A patch of protein surface rich in glutamate and aspartate is an awkward thing to bind. Its carboxylates are well solvated, and a partner that covers them must make up for the water it displaces. Large ribosomal subunit protein uL29 from Parachlamydiaceae presents such a site, largely on helices, and the binder here is a nanobody.

The target sequence is: MYKAKDLRDQSLEELEATYDESCRKLFELQNEFRSQKKRENPHEIKHARKDIARLLTVITEKRRGNQNQTNRG

The starting nanobody is: QVQLVESGGGLVQPGGSLRLSCAASGSIDSIFNVGWYRQAPGEQRESVASMVSDDRAFYADSVKGRFTISRDNAKNTVALQMNSLKPEDTAVYYCHAWVHVNGRPERYWGQGTQVTVSS

Here is the predicted structure of the unmutated complex.
Amino acid sequence: MYKAKDLRDQSLEELEATYDESCRKLFELQNEFRSQKKRENPHEIKHARKDIARLLTVITEKRRGNQNQTNRG
Amino acid sequence: QVQLVESGGGLVQPGGSLRLSCAASGSIDSIFNVGWYRQAPGEQRESVASMVSDDRAFYADSVKGRFTISRDNAKNTVALQMNSLKPEDTAVYYCHAWVHVNGRPERYWGQGTQVTVSS
């Protein structure tokens, strides 16, 4: 799973690409469920949503920091 | 489950070149981000270059135009070509990967290889 400290050492552009991939992964998991394919771990959708939320938090921090030359670490 | 092994570090004069290589092994089917970080003494580790699964590459501003990341999926290797090296590029360079393990992103690091740029 993503941890905020691990994401903060990535650039905004890389995080945005990671966000796009994470959303595609979530979409794939949801489609497998809708097509009645059995999933190996029924909690995968829940984990994917949490990881996307962690990404958005760090992306928002970096966007704010780029505008303000933030003093946050 | 994933192992990353770096090679190619060393001592080089300013303006010189080095090529780092990283071999990935183990349960590598789901590597979706691979790249290089570096850490100089007394500094925080920073991203240098990375490549996502669709081959988009990202670089730190300090290395753009001088460093090139490349990937060979058939050999499960990633390389960093470092040209026009400067003393400020001196650091331990780490191979790094994000891997999907049971639907979850997991982070893996190599052991590090020393790059020293000194005249």

Residues are numbered sequentially along each chain, without an antibody numbering scheme. All structures and effects on binding are computed rather than measured, and reflect how a structure prediction model rates the interface. Each variant is made from, and compared with, the best design so far, called the baseline.

The first variant is D54G/W98F. In the binder, D54 of CDR2 only grazes target R24, while W98 of CDR3 lies against target Y2 and D6. Predicted affinity decreases. G54 makes no stable contact and F98 keeps both of the tryptophan's partners; elsewhere, binder H100 meets target K25, and binder N33 loses its hydrogen bond to target E14. Either substitution could be responsible.

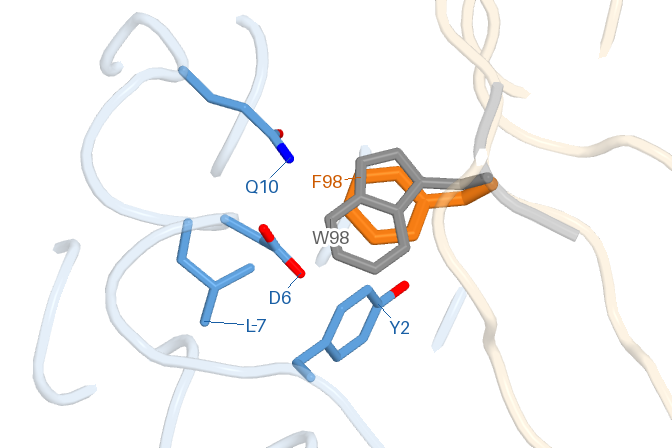
W98F beside target Y2, D6, L7 and Q10, with the old side chain gray, the new one orange and target residues blue. Dashes in these pictures mark polar contacts in a single prediction; only those that persist from model to model count as bonds in the text.

S50M/R104K alters a CDR2 serine that hydrogen-bonds to target E14 and a CDR3 arginine that rests on target H47. The predicted effect is negative, and the binder cannot be placed with confidence. Methionine lacks the serine hydroxyl, which may matter, but its effect cannot be separated from that of the lysine.

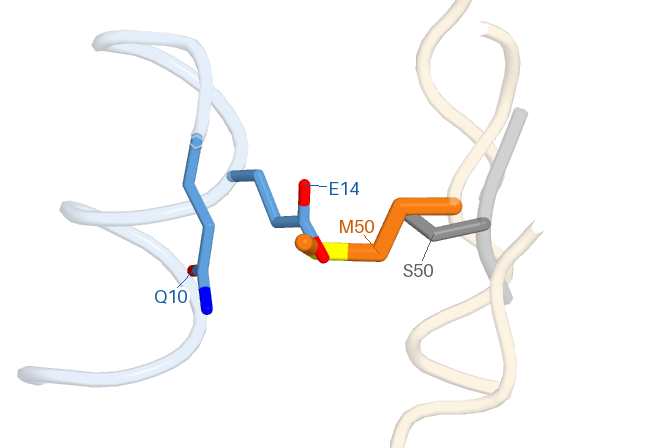
S50M near target Q10 and E14, with the variant laid onto the baseline pose.

S50D changes only the serine, the hydrogen-bond partner of target E14. The modelled interaction gets weaker. No reliable pose emerges, plausibly because a hydrogen-bond donor has become a carboxylate that would face another carboxylate.

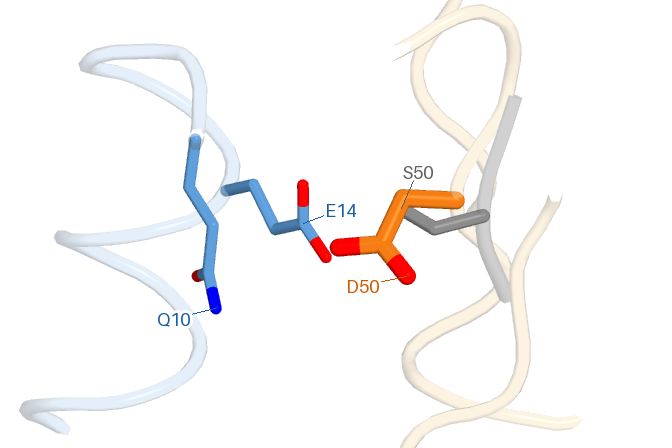
S50D, superimposed on the baseline pose, with target Q10 and E14.

Binder F58, in CDR2, lies across target E13, E14 and A17. With F58M, predicted affinity is essentially unchanged. Methionine covers the same residues, and binder V52 now settles against target A17. A flexible nonpolar chain can apparently stand in for the ring, but the baseline keeps F58.

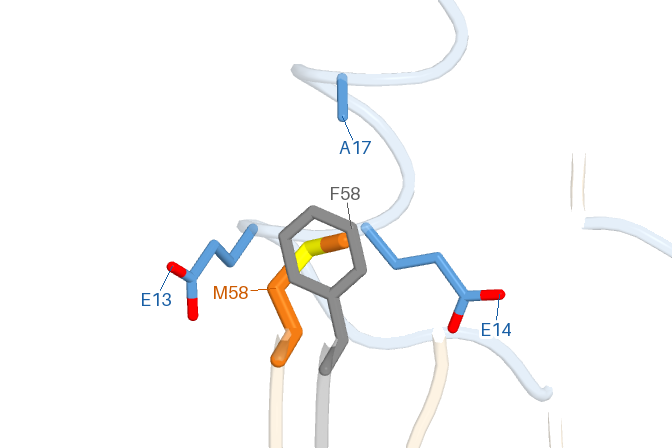
F58M with target E13, E14 and A17.

W98I puts a branched aliphatic chain in place of the indole that meets target Y2 and D6. Predicted affinity falls sharply. The binder's position becomes uncertain, suggesting that this part of the target calls for a broad, flat surface that isoleucine cannot supply.

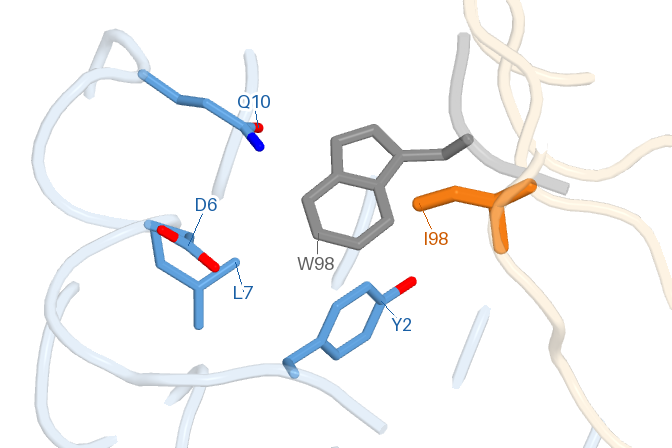
W98I with target Y2, D6, L7 and Q10.

R56I removes a positive charge in CDR2 that sits close to another, target R24. The variant is inferior by the score. The isoleucine finds no lasting partner, although binder N33 gains a hydrogen bond to target T18 and binder V52 meets target A17. On so acidic a surface, the arginine's charge may be worth more than the local repulsion costs.

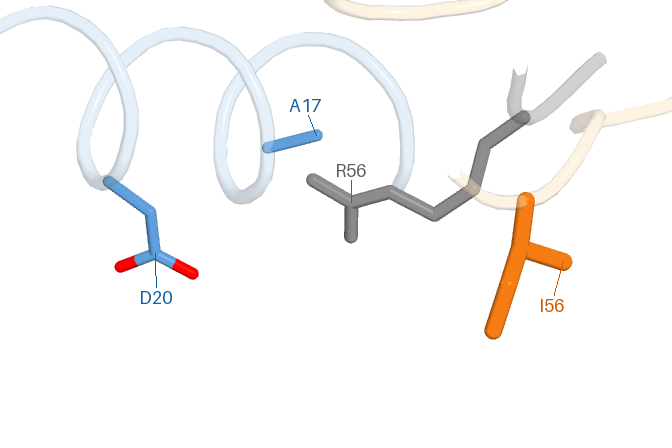
R56I with target A17 and D20.

V52M lengthens a CDR2 side chain that scarcely reaches target A17. Predicted affinity rises. The methionine lies against both A17 and E21 of the target, so its extra reach probably fills space that valine leaves open. V52M joins the baseline.

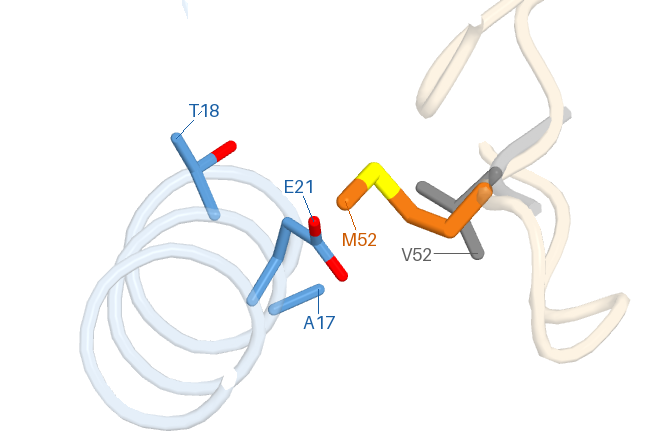
V52M with target A17, T18 and E21.

In this baseline, H100 of CDR3 hydrogen-bonds to target E21 and leans on target K25. H100R leaves the modelled interaction about as strong as before. Arginine forms a salt bridge with E21 and still touches K25, whose like charge may offset the benefit. The histidine is retained.

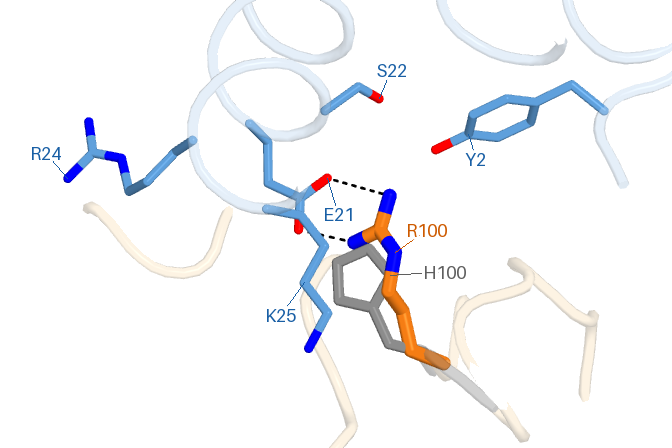
H100R among target Y2, E21, S22, R24 and K25.

S50H offers target E14 an imidazole in place of the hydroxyl to which it is hydrogen-bonded. The predicted effect is negative. Histidine sits against E14 without forming that bond. Being a potential donor seems insufficient here; the small serine probably presents its donor at a more suitable distance and angle.

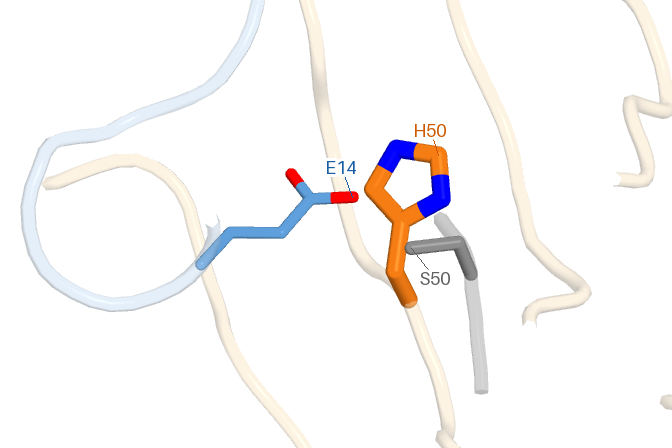
S50H next to target E14.

P105V replaces a CDR3 proline that nestles against target M1, Y2 and D51 and shares a main-chain hydrogen bond with M1. The modelled interaction gets much weaker. Valine preserves the hydrogen bond and the contact with Y2, but loses the packing against M1 and D51. The ring's shape, and perhaps its stiffening of the loop, appear to supply something the backbone bond cannot.

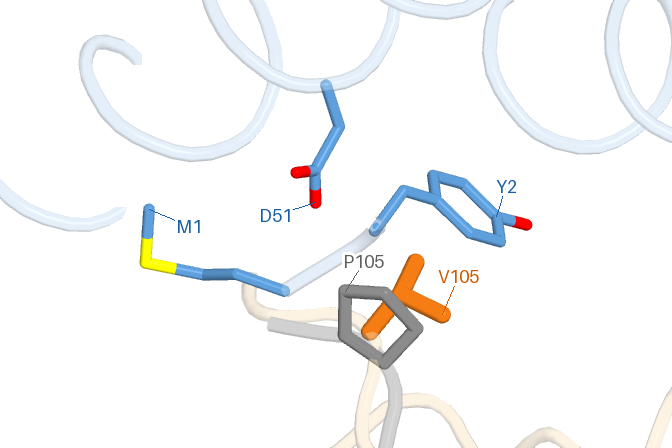
P105V with target M1, Y2 and D51.

In the baseline carrying M52, binder R56 rests on target A17 and forms a salt bridge with target D20. With R56F, predicted affinity decreases steeply. No dependable complex is obtained. Phenylalanine cannot pair with a carboxylate, and, as with isoleucine, the missing positive charge is a likely cause.

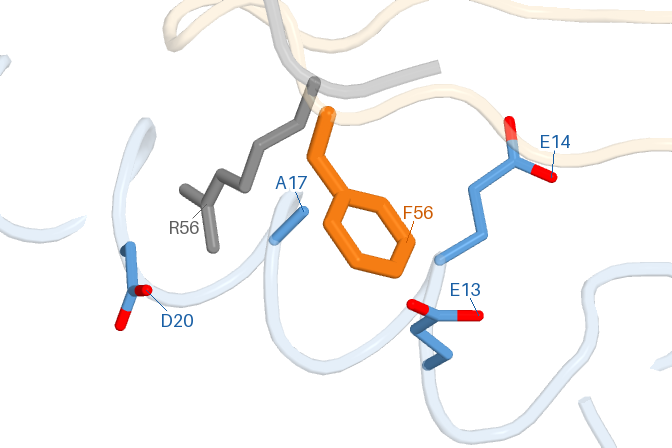
R56F, overlaid on the baseline pose, with target E13, E14, A17 and D20.

F58N puts a small amide where the phenyl ring spans target E13, E14 and A17. By the score, this variant is far inferior, and its binding geometry is unresolved. Since methionine is tolerated, the position probably needs nonpolar bulk to cover the alanine and the methylene groups of the glutamates. Even acidic residues offer hydrocarbon surface.

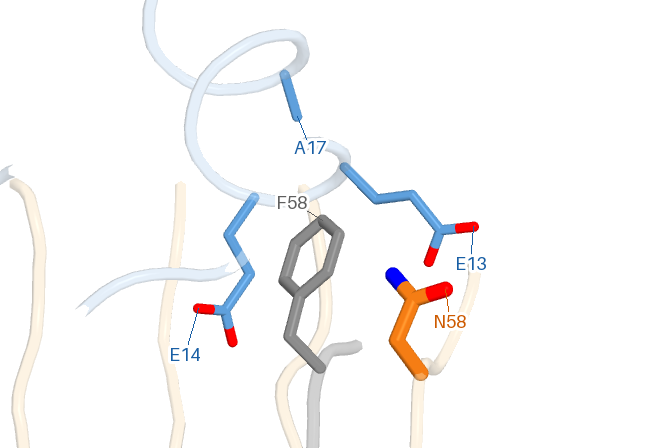
F58N with target E13, E14 and A17.

F58V/H100N changes that same ring over target E13, E14 and A17, together with the histidine that engages target E21 and K25. Predicted affinity falls. Valine reaches only E13, whereas asparagine keeps the hydrogen bond to E21 and lies against E21 and K25. The whole binder shifts: its F32 meets target T18, and its N33 hydrogen-bonds to T18 and the backbone of E14. Meanwhile binder M52 leaves target E21, W98 leaves target D6, and R56 loses its salt bridge to target D20. Reduced coverage at position 58 is a plausible cause, though neither substitution is tested alone.

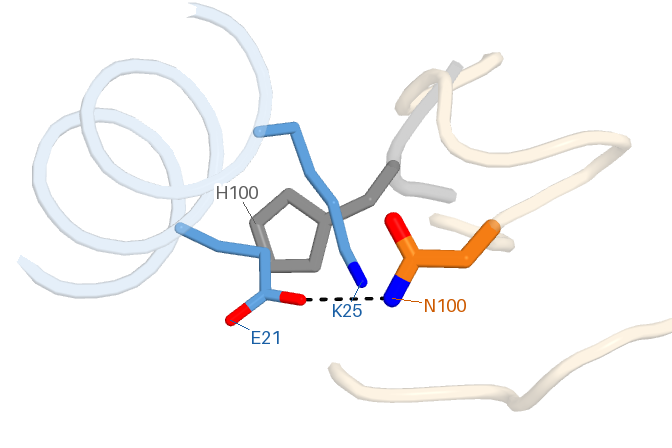
H100N with target E21 and K25, with the baseline binder laid onto the variant's pose.

F32L exchanges a CDR1 ring that contacts target Y2 and E21 for an aliphatic chain. The modelled interaction gets weaker. Leucine only brushes those residues; binder M52 gains a contact with target T18, and binder R56 loses its salt bridge to target D20. The larger, flatter phenylalanine probably spans this gap more fully.

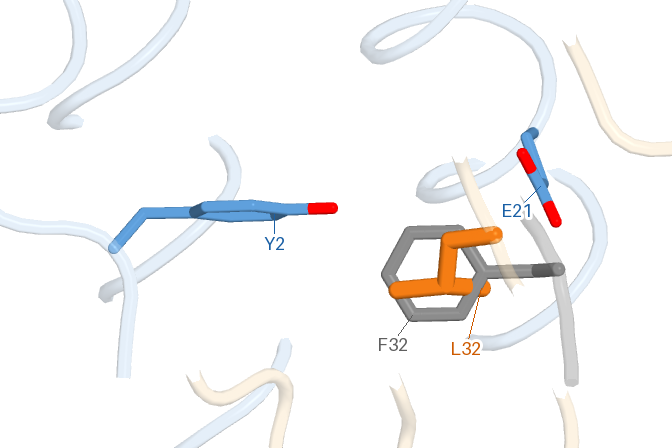
F32L with target Y2 and E21.

R56Y/E106Y introduces tyrosines at the arginine that contacts target A17 and D20 and at a CDR3 glutamate with no consistent partner. The predicted effect is strongly negative. There is no trustworthy pose from which to read contacts. The result agrees with the other replacements of R56, although E106Y may contribute.

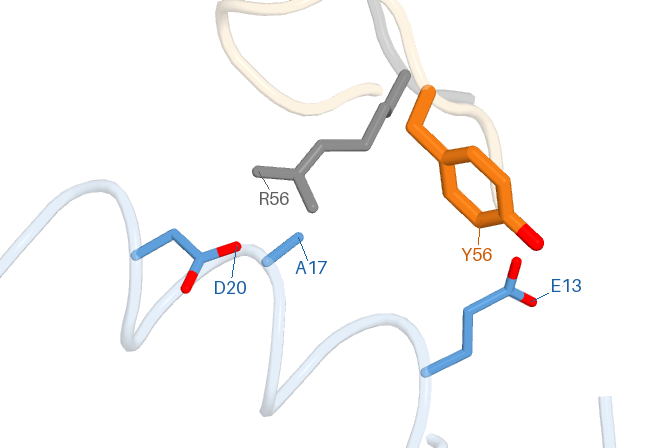
R56Y, placed on the baseline pose, with target E13, A17 and D20.

S50D is now made in the presence of M52, where the serine still hydrogen-bonds to target E14. Predicted affinity decreases greatly. Again the binder has no well-defined placement, as might be expected if the aspartate and E14 repel each other in either background.

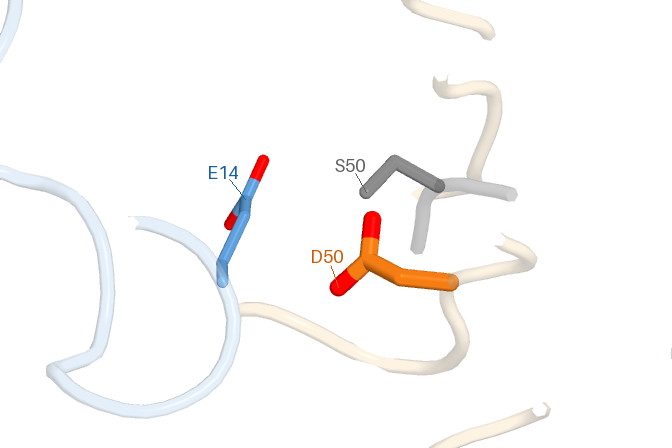
S50D beside target E14, with the variant superimposed on the baseline pose.

R107H alters the CDR3 arginine that forms a salt bridge with target D6. A large fall in predicted affinity follows, and the arrangement of the complex is left in doubt. Histidine is shorter and mostly uncharged at neutral pH, so it is unlikely to sustain the ion pair.

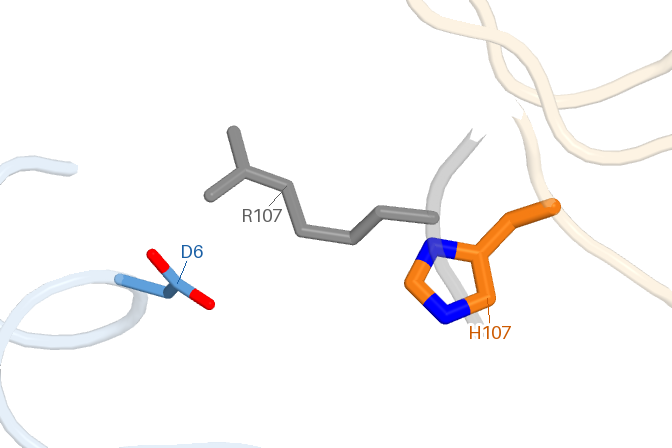
R107H, overlaid on the baseline pose, with target D6.

G103N adds a side chain at a CDR3 glycine that only skims target E44 and H47. Predicted affinity increases. Asparagine hydrogen-bonds to target K25 and E44, and fits against both of them and target L29. An amide can accept a hydrogen bond from lysine while donating one to glutamate, which probably suits this spot of mixed charge. G103N is carried forward with V52M.

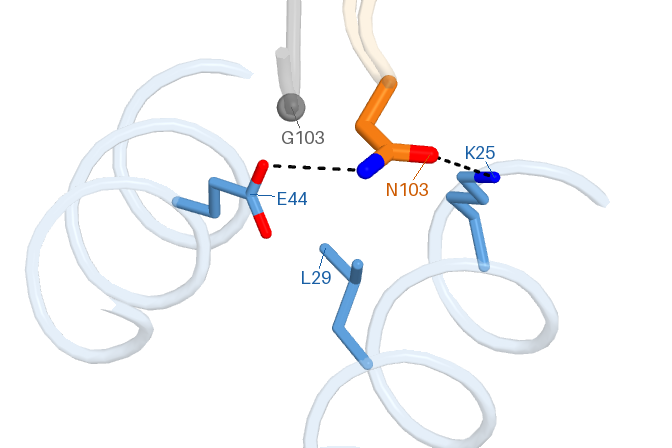
G103N with target K25, L29 and E44.

F58Y/R104S adds a hydroxyl to the ring that now lies on target E13 and A17, and replaces the arginine resting on target H47. The modelled interaction gets stronger. Y58 covers target E13 and E14, and S104 hydrogen-bonds to the backbone of target M1. Binder N33 gains a hydrogen bond to target T18, M52 trades target E21 for E14, and binder S53 takes up contact with E21, while R56 loses its salt bridge to target D20. The gain may come from the new bond to M1, the repacking of CDR2, or both. The two substitutions enter the baseline together.

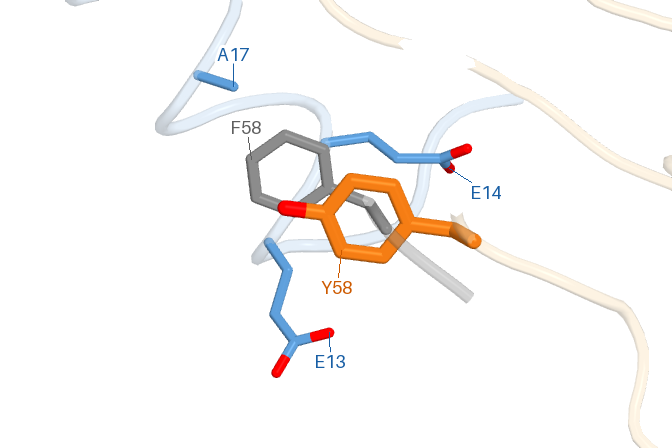
F58Y with target E13, E14 and A17.

The best design overall is therefore V52M/F58Y/G103N/R104S. It is far superior to the starting nanobody by the score, and its interface is predicted with confidence.

Its sequence is: QVQLVESGGGLVQPGGSLRLSCAASGSIDSIFNVGWYRQAPGEQRESVASMMSDDRAYYADSVKGRFTISRDNAKNTVALQMNSLKPEDTAVYYCHAWVHVNNSPERYWGQGTQVTVSS

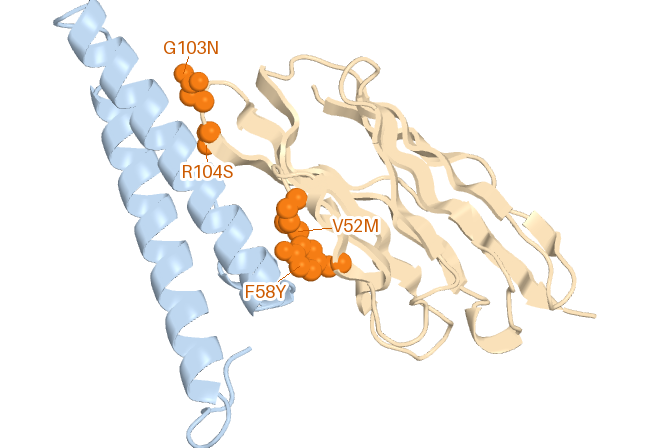
The final complex, with the target pale blue, the binder pale orange and the side chains of V52M/F58Y/G103N/R104S as orange spheres.

The predictions favor a binder that covers the nonpolar parts of this acidic site with sizeable side chains. Around target Y2, that means aromatic rings at binder F32 and W98 and a proline at 105. Along the target helix bearing E13, E14 and A17, it means methionine at 52 and an aromatic residue at 58, where methionine is also tolerated.

The favored polar groups are closely matched to their partners: serine at 50 for target E14, histidine or arginine at 100 for target E21, asparagine at 103 between target K25 and E44, and arginine at 107, which in the final design pairs with target D6 and D9. Serine at 104, favored in combination with Y58, joins binder P105 and E106 in hydrogen-bonding to the backbone of target M1. Arginine is also preferred at 56, although its salt bridge comes and goes. The predictions argue against an acidic or bulky residue at 50, a small polar one at 58, smaller aliphatic chains in place of the rings at 32 and 98, and the loss of P105, R56 or R107.